# Design review: a minibinder for a RusA family nuclease

The binder covered one helix and two neighbouring loops of a RusA family crossover junction endodeoxyribonuclease from Megasphaera, a surface where leucines and aromatic rings lie among basic side chains.

Target sequence: MDKYNHEHYSDPTPRGALGKVMKDQAELEAIGNVVQVIVDGEPVAQGRPRFARRGAFVSVRDPEKSKAYKQLIYTKVLGLLTSGKAKQFPKGHPLFAHIISYRHIPKDLKKKDREAAESERLLPVTKPDTDNYIKIALDALNKLLFRDDSAVTTVFAEKRYSRTPRMEITVCSRYNGDCIKDLLSEAVEER

Starting binder, 64 residues: SEEEEARIEALLQELIREFPESVGLDPDEVPGSDEETEAFFEFVIEEFAKRGIPIGNLKADWDQ

Computed backbone of the complex, before any changes:
Amino acid sequence: MDKYNHEHYSDPTPRGALGKVMKDQAELEAIGNVVQVIVDGEPVAQGRPRFARRGAFVSVRDPEKSKAYKQLIYTKVLGLLTSGKAKQFPKGHPLFAHIISYRHIPKDLKKKDREAAESERLLPVTKPDTDNYIKIALDALNKLLFRDDSAVTTVFAEKRYSRTPRMEITVCSRYNGDCIKDLLSEAVEER
Amino acid sequence: SEEEEARIEALLQELIREFPESVGLDPDEVPGSDEETEAFFEFVIEEFAKRGIPIGNLKADWDQ
């Protein structure tokens, strides 16, 4: 054993053949890594930052509602990481993010429209905008689940209605074709 | 268990409040530099160790 397989002929540094094997294994683990987060409650989109004067300086602040929601997402993901149910993605690995915002069904909808919303045939076409849901989700995950959200090369985001308002976030490797295919197929399948 | 998860989540919220600048939930409380973020994660790891709570997959250093 000591002269075959992964026990090297001498004590090579991690940069040699052993280092390449460890790097290749880390890439394979990243490709298979899938993180899913469900945040219960009405989804909050990124609001416009506020400006506050502090003496000679101008500070920029998120609206309180956006800040609270980012912290909720952050806490959920940090909990998954500390419990071992999720793993961080390595620096520089291309990522795919799927973000579904399930909004409450308005009470003033007529019966026909309410039934359509409950079956996800009627979709929200009102504020908040989808890009602001994307922003709040990625901002909350930045430097937590991945080092830099610049690694997110592909985003698939949806707005829907549900009796169970929530945000669902799935992050996986951009190279995890099976995961991406399943997510996209679910979104485009006819009912 | 759900009770253990709720207790861990409450602990994490408390730790976040002690390190608000590191979490970066406001632009002026911008996610710290990589060093500040790593310091927060080391803080979490240390606090878990003090309480005898296993740390799962959280890593402070991305290059490892």
């Amino acid at each position: 054993m000591d002269k075959y397989n992964h026990e090297h002929y001498s004590d090579p540094t991690p940069r040699g053949a052993l280092g390449k094997v460890m790097k290749d294994q880390a890439e394979l683990e990243a490709i298979g890594n899938v993180v899913q987060v469900i945040v219960d409650g009405e989804p909050v989109a990124q609001g416009r930052p506020r400006f506050a004067r502090r003496g000679a300086f101008v500070s920029v602040r998120d609206p309180e509602k956006s800040k609270a929601y980012k912290q909720l997402i952050y806490t959920k993901v940090l909990g998954l990481l500390t419990s071992g149910k999720a793993k961080q993605f390595p620096k520089g690995h291309p990522l795919f993010a799927h973000i579904i915002s399930y909004r409450h069904i308005p009470k003033d909808l007529k019966k026909k429209d309410r039934e359509a919303a409950e079956s996800e045939r009627l979709l929200p076409v009102t504020k908040p905008d989808t890009d602001n849901y994307i922003k709040i989700a990625l901002d909350a995950l930045n430097k937590l689940l991945f080092r830099d959200d610049s690694a997110v090369t592909t985003v698939f985001a949806e707005k829907r209605y549900s009796r169970t308002p929530r945000m669902e976030i799935t992050v996986c490797s951009r190279y995890n074709g099976d995961c991406i295919k399943d997510l996209l197929s679910e979104a485009v399948e006819e009912r | 268990s759900e009770e253990e998860e709720a207790r861990i989540e409450a602990l994490l919220q408390e730790l976040i409040r002690e390190f608000p600048e590191s979490v970066g939930l406001d632009p002026d409380e911008v996610p710290g530099s990589d060093e500040e973020t790593e310091a927060f994660f080391e803080f979490v790891i240390e606090e878990f160790a003090k309480r005898g709570i296993p740390i799962g997959n959280l890593k402070a250093d991305w290059d490892q």

All structures and outcomes here were computed, and none was measured experimentally.

## The binder's tail and the target's Arg147 loop

Round 1 tried L25D/W62F, with predicted binding indistinguishable from the starting design, which remained the running best. In the binder's central loop, Asp25 lost leucine's contact with target Gln71. In its tail, Phe62 covered much the same target patch as tryptophan, including Gln88, Leu144, Phe146 and Arg147, suggesting that a smaller ring sufficed.

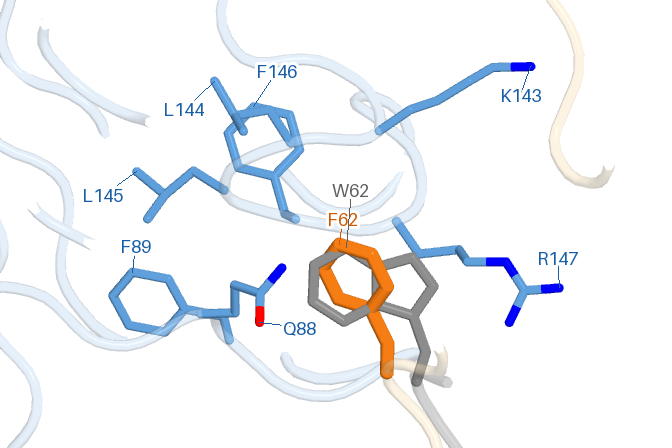
W62F is shown near target Gln88 and Lys143 to Arg147, with the old side chain gray, the new orange and target residues blue. These views use one predicted model apiece and draw its polar contacts as dashes; the text goes by what most predictions agree on, which may be fewer bonds.

In round 2, A6R/V23I/W62F/D63V left an equally good predicted binder and was not kept. On the binder's first helix, Arg6 made no lasting contact, while Ile23 settled against target Tyr74. Phe62 held its patch, and Val63 traded a salt bridge with target Arg147 for packing against it.

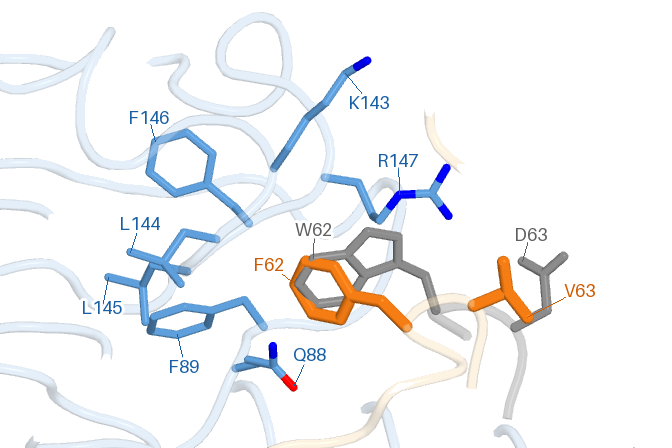
W62F/D63V is shown near target Gln88 and Lys143 to Arg147.

## Along the target helix and its flanking loops

Round 3's E5A/V23G/F40H/N57Q rendered the modelled binder far less sticky. No reliable pose emerged. Previously, binder Glu5 had paired with target Lys85, Phe40 had rested on target Tyr74 and Leu78, and Asn57 had hydrogen-bonded to the target backbone where the helix ends. Polar histidine may have suited that hydrophobic patch poorly, but no edit was isolated.

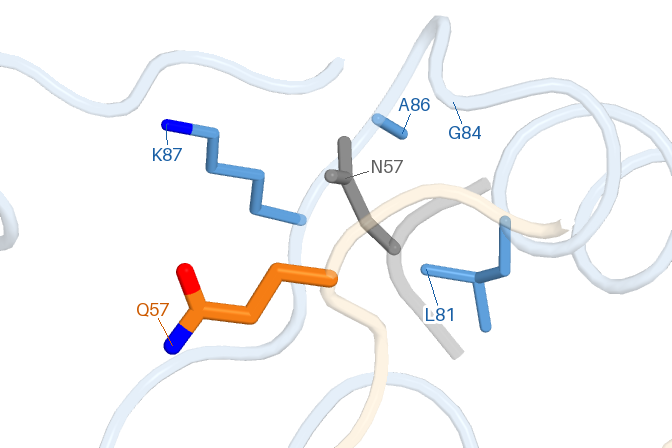
N57Q is shown beside target Leu81, Gly84, Ala86 and Lys87.

Round 4, L25A/D28N/K59D/W62F, was predicted to bind far more loosely than the running best. The pose shifted, and the central loop lost its packing on target Gln71 and Val60. Binder Phe62 slipped off target Lys143 and Leu144, although Asp59 kept its backbone hydrogen bond to target Gln88. Since W62F had been tolerated twice, it was probably not responsible alone.

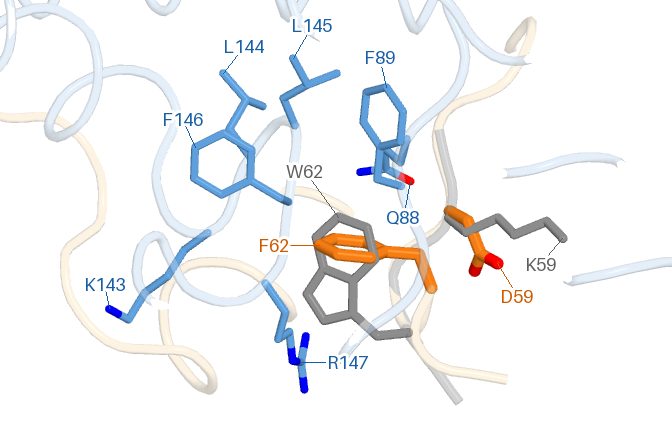
K59D/W62F is shown near target Gln88, Phe89 and Lys143 to Arg147.

In round 5, E38D/F48V/P54F/D63L left a much weaker predicted binder. Both edited acids lost their salt bridges to target Arg147: Asp38, on the second helix, was presumably too short, and Leu63 packed there instead. Binder Val48 still met target Thr82 and Phe54 only grazed it, but Ile55 lost that contact.

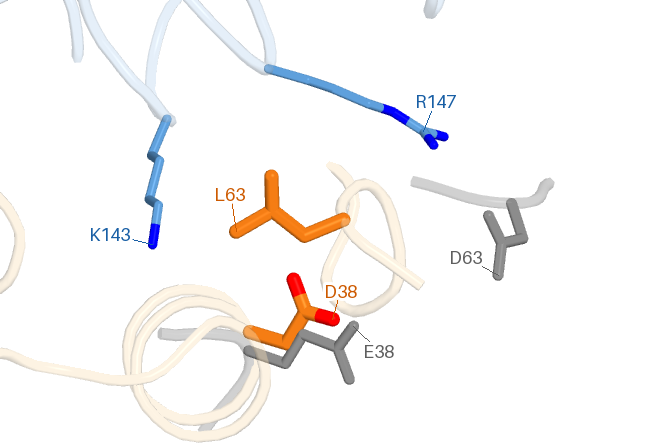
E38D/D63L is shown with target Lys143 and Arg147, the old binder overlaid on the new pose.

Round 6's Q13I/E29L/F40T/K59V made the binder far less sticky in the model, with no dependable placement. Binder Gln13 had lain against target Thr75, while Glu29 had only brushed target Lys67. As in round 3, the Phe40 ring was gone, and a small threonine probably could not cover target Tyr74 and Leu78, though the other edits may have contributed.

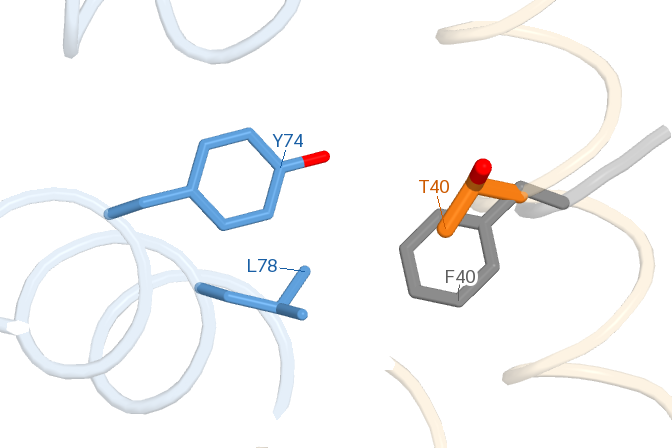
F40T is overlaid on the earlier pose beside target Tyr74 and Leu78.

Round 7, L25F/G32S/F48I/L58I, gave far looser predicted binding. In the binder's last loop, Ile58 lost leucine's packing on target Leu78 and its backbone hydrogen bond with target Leu81, perhaps because branching near the backbone distorted the loop. Binder Phe25 found no stable partner, while Ile48 still reached target Thr82.

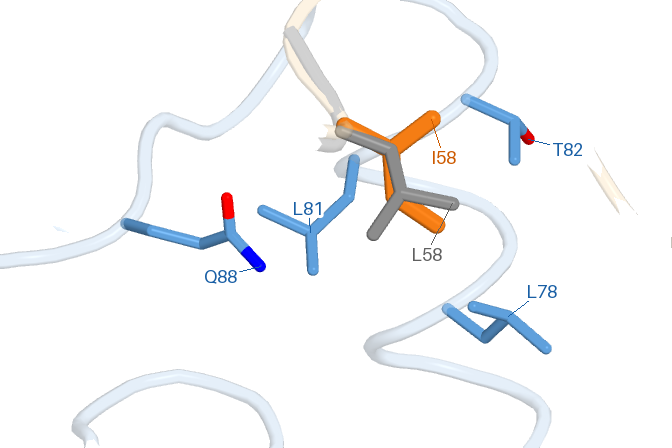
L58I is shown among target Leu78, Leu81, Thr82 and Gln88.

In round 8, E9G/L25D/F48G/N57E left the binder much weaker by prediction. The glycines removed a salt bridge to target Lys76 and packing on target Thr82, and may have destabilized both binder helices. Glu57 lost asparagine's hydrogen bonds to the target backbone at Leu81, Gly84 and Ala86. Unlike an amide, its carboxylate cannot donate to backbone carbonyls.

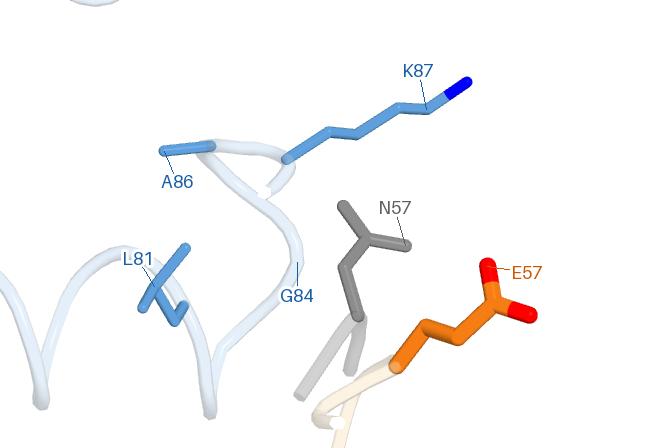
N57E is shown beside target Leu81, Gly84, Ala86 and Lys87.

## The binder's helices, loops and tail

Round 9's Q13P/D63V rendered the modelled binder stickier and became the running best. Pro13, in the first helix, kept the contact with target Thr75, and Val63 exchanged its salt bridge for a backbone hydrogen bond to target Arg147. Binder Ile8, Ile16 and Trp62 gained packing on target Ser83, Gln71 and Leu145, respectively, while Glu9 lost target Lys76. Proline may have reseated the helix, but it was never tried alone.

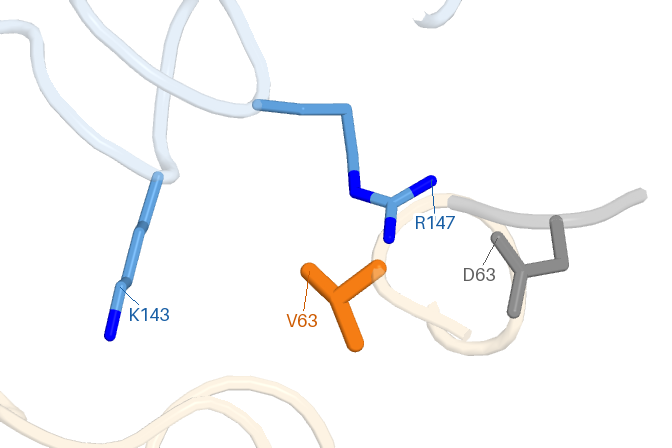
D63V is shown with target Lys143 and Arg147, the old binder overlaid on the new pose.

Round 10, I16T/T37Y/N57P/K59V, was predicted to be far looser than this new running best and could not be placed reliably. Binder Thr37 and Lys59 had been marginal, Ile16 had contacted target Gln71 and Thr75, and Asn57 had bonded to the target backbone. Proline lacks both a backbone NH and a side-chain amide, making N57P a plausible cause.

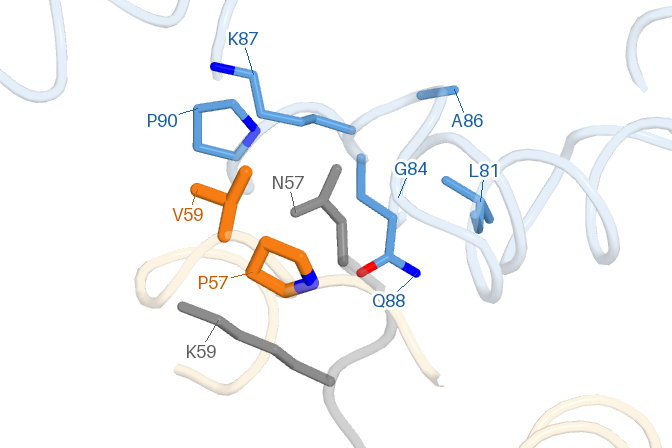
N57P/K59V is shown near target Leu81, Ala86, Lys87 and Gln88.

In round 11, L12V/S33M/F41Q/V44G left a much weaker predicted binder with no trustworthy pose. Binder Leu12 had covered target Leu78, and Phe41 had covered target Leu144. Shrinking one, making the other polar and putting glycine in the second helix may have undermined both interface and fold.

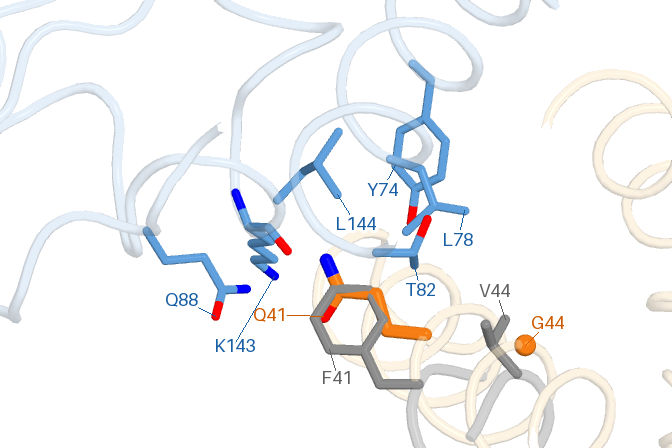
F41Q/V44G is overlaid on the earlier pose near target Leu78, Thr82 and Leu144.

Round 12's I8R/D26N made the binder less sticky in the model. Arg8 kept the first helix against target Ser83 and added target Thr82, while binder position 26 had no lasting contact before or after. The contacts did not explain the decline.

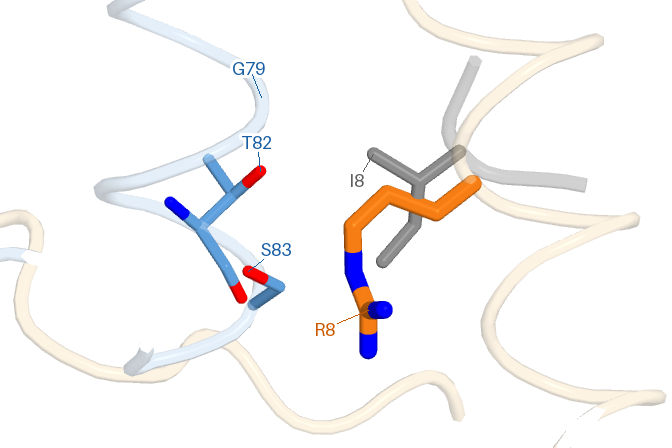
I8R is shown beside target Gly79, Thr82 and Ser83.

Round 13, E5D/I16T/D28N/W62F, was predicted to bind more tightly, and all four edits were carried forward. Asp5 preserved the salt bridge to target Lys85, and Phe62 kept tryptophan's packing, though not its hydrogen bond to target Phe89. Thr16 eased off the target helix, which Asn28 only skimmed. The gain may have been indirect: binder Asp26 formed a salt bridge with target Lys67, Pro27 a backbone hydrogen bond to target Gln71, and Val63 a contact with target Lys143.

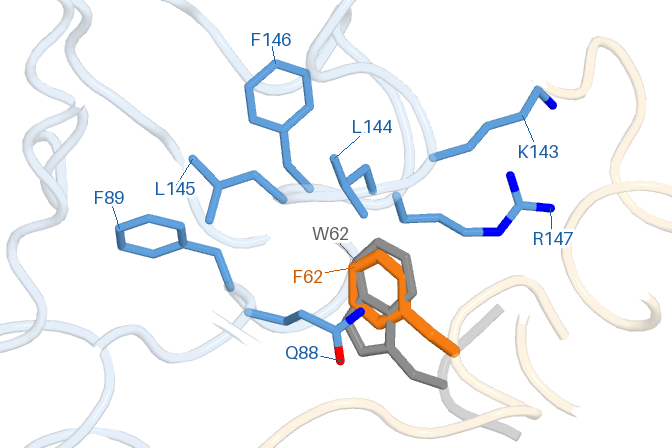
W62F is shown among target Gln88, Phe89 and Lys143 to Arg147.

In round 14, L12N/V30I left a far weaker predicted binder whose pose was uncertain. Binder Val30, in the central loop, had rested on target Gln71 and Tyr74, where isoleucine might have been crowded. More likely, polar Asn12 was a poor substitute for leucine against target Leu78, echoing round 11.

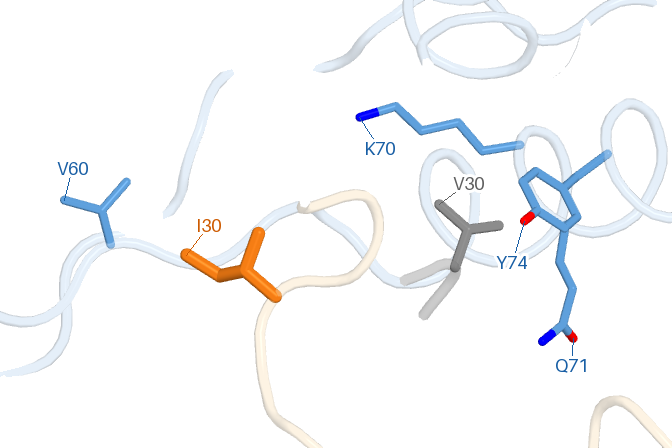
V30I is overlaid on the earlier pose near target Lys70, Gln71 and Tyr74.

Round 15's E4R/D5E/F41I/K59D rendered the modelled binder far less sticky. Arg4 gained hydrogen bonds to the target backbone at Thr82 and Ser83, Glu5 still paired with target Lys85, and the Asp59 backbone bonded to target Gln88. However, Ile41 scarcely reached target Leu144, and the Pro27 and Val63 hydrogen bonds disappeared. These losses apparently outweighed the gains.

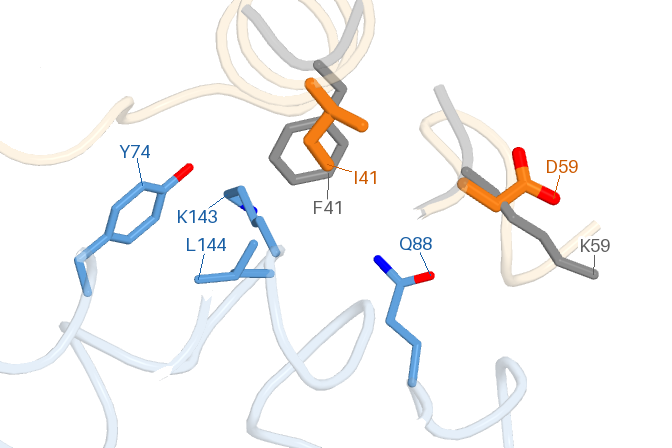
F41I/K59D is shown near target Tyr74, Gln88, Lys143 and Leu144.

## The whole interface

The best design came from round 13 and carried E5D/Q13P/I16T/D28N/W62F/D63V. Its predicted binding was far better than the start's, with a confidently modelled interface.

Final sequence: SEEEDARIEALLPELTREFPESVGLDPNEVPGSDEETEAFFEFVIEEFAKRGIPIGNLKADFVQ

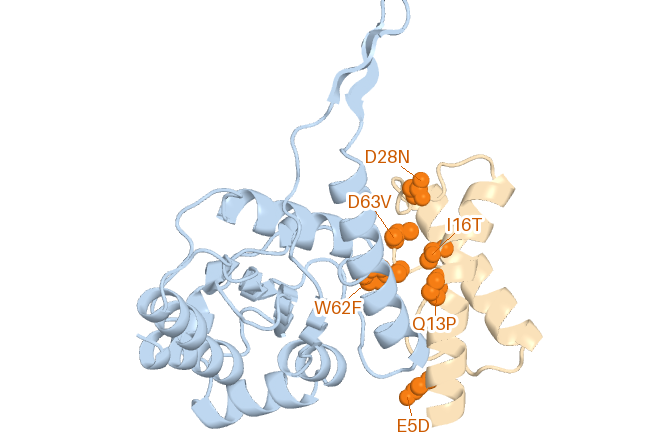
The final complex shows the target in pale blue, the binder in pale orange and the changed side chains as orange spheres.

The predictions favored hydrophobic cover for target Tyr74, Leu78, Thr82 and Leu144, supplied by binder leucines at 12 and 58 and phenylalanines at 40, 41 and 48. They also favored binder Asn57 against the backbone where the target helix ends, and an aromatic ring at 62 against the Arg147 loop, with valine acceptable at 63. Binder acids at 5, 26 and 34 complemented target Lys85, Lys67 and the Lys143 and Arg147 pair, respectively.

The predictions disfavored smaller, polar or beta-branched replacements at those five hydrophobic positions, and every replacement tried for Asn57. Because edits always came in groups, each of these preferences remains an inference.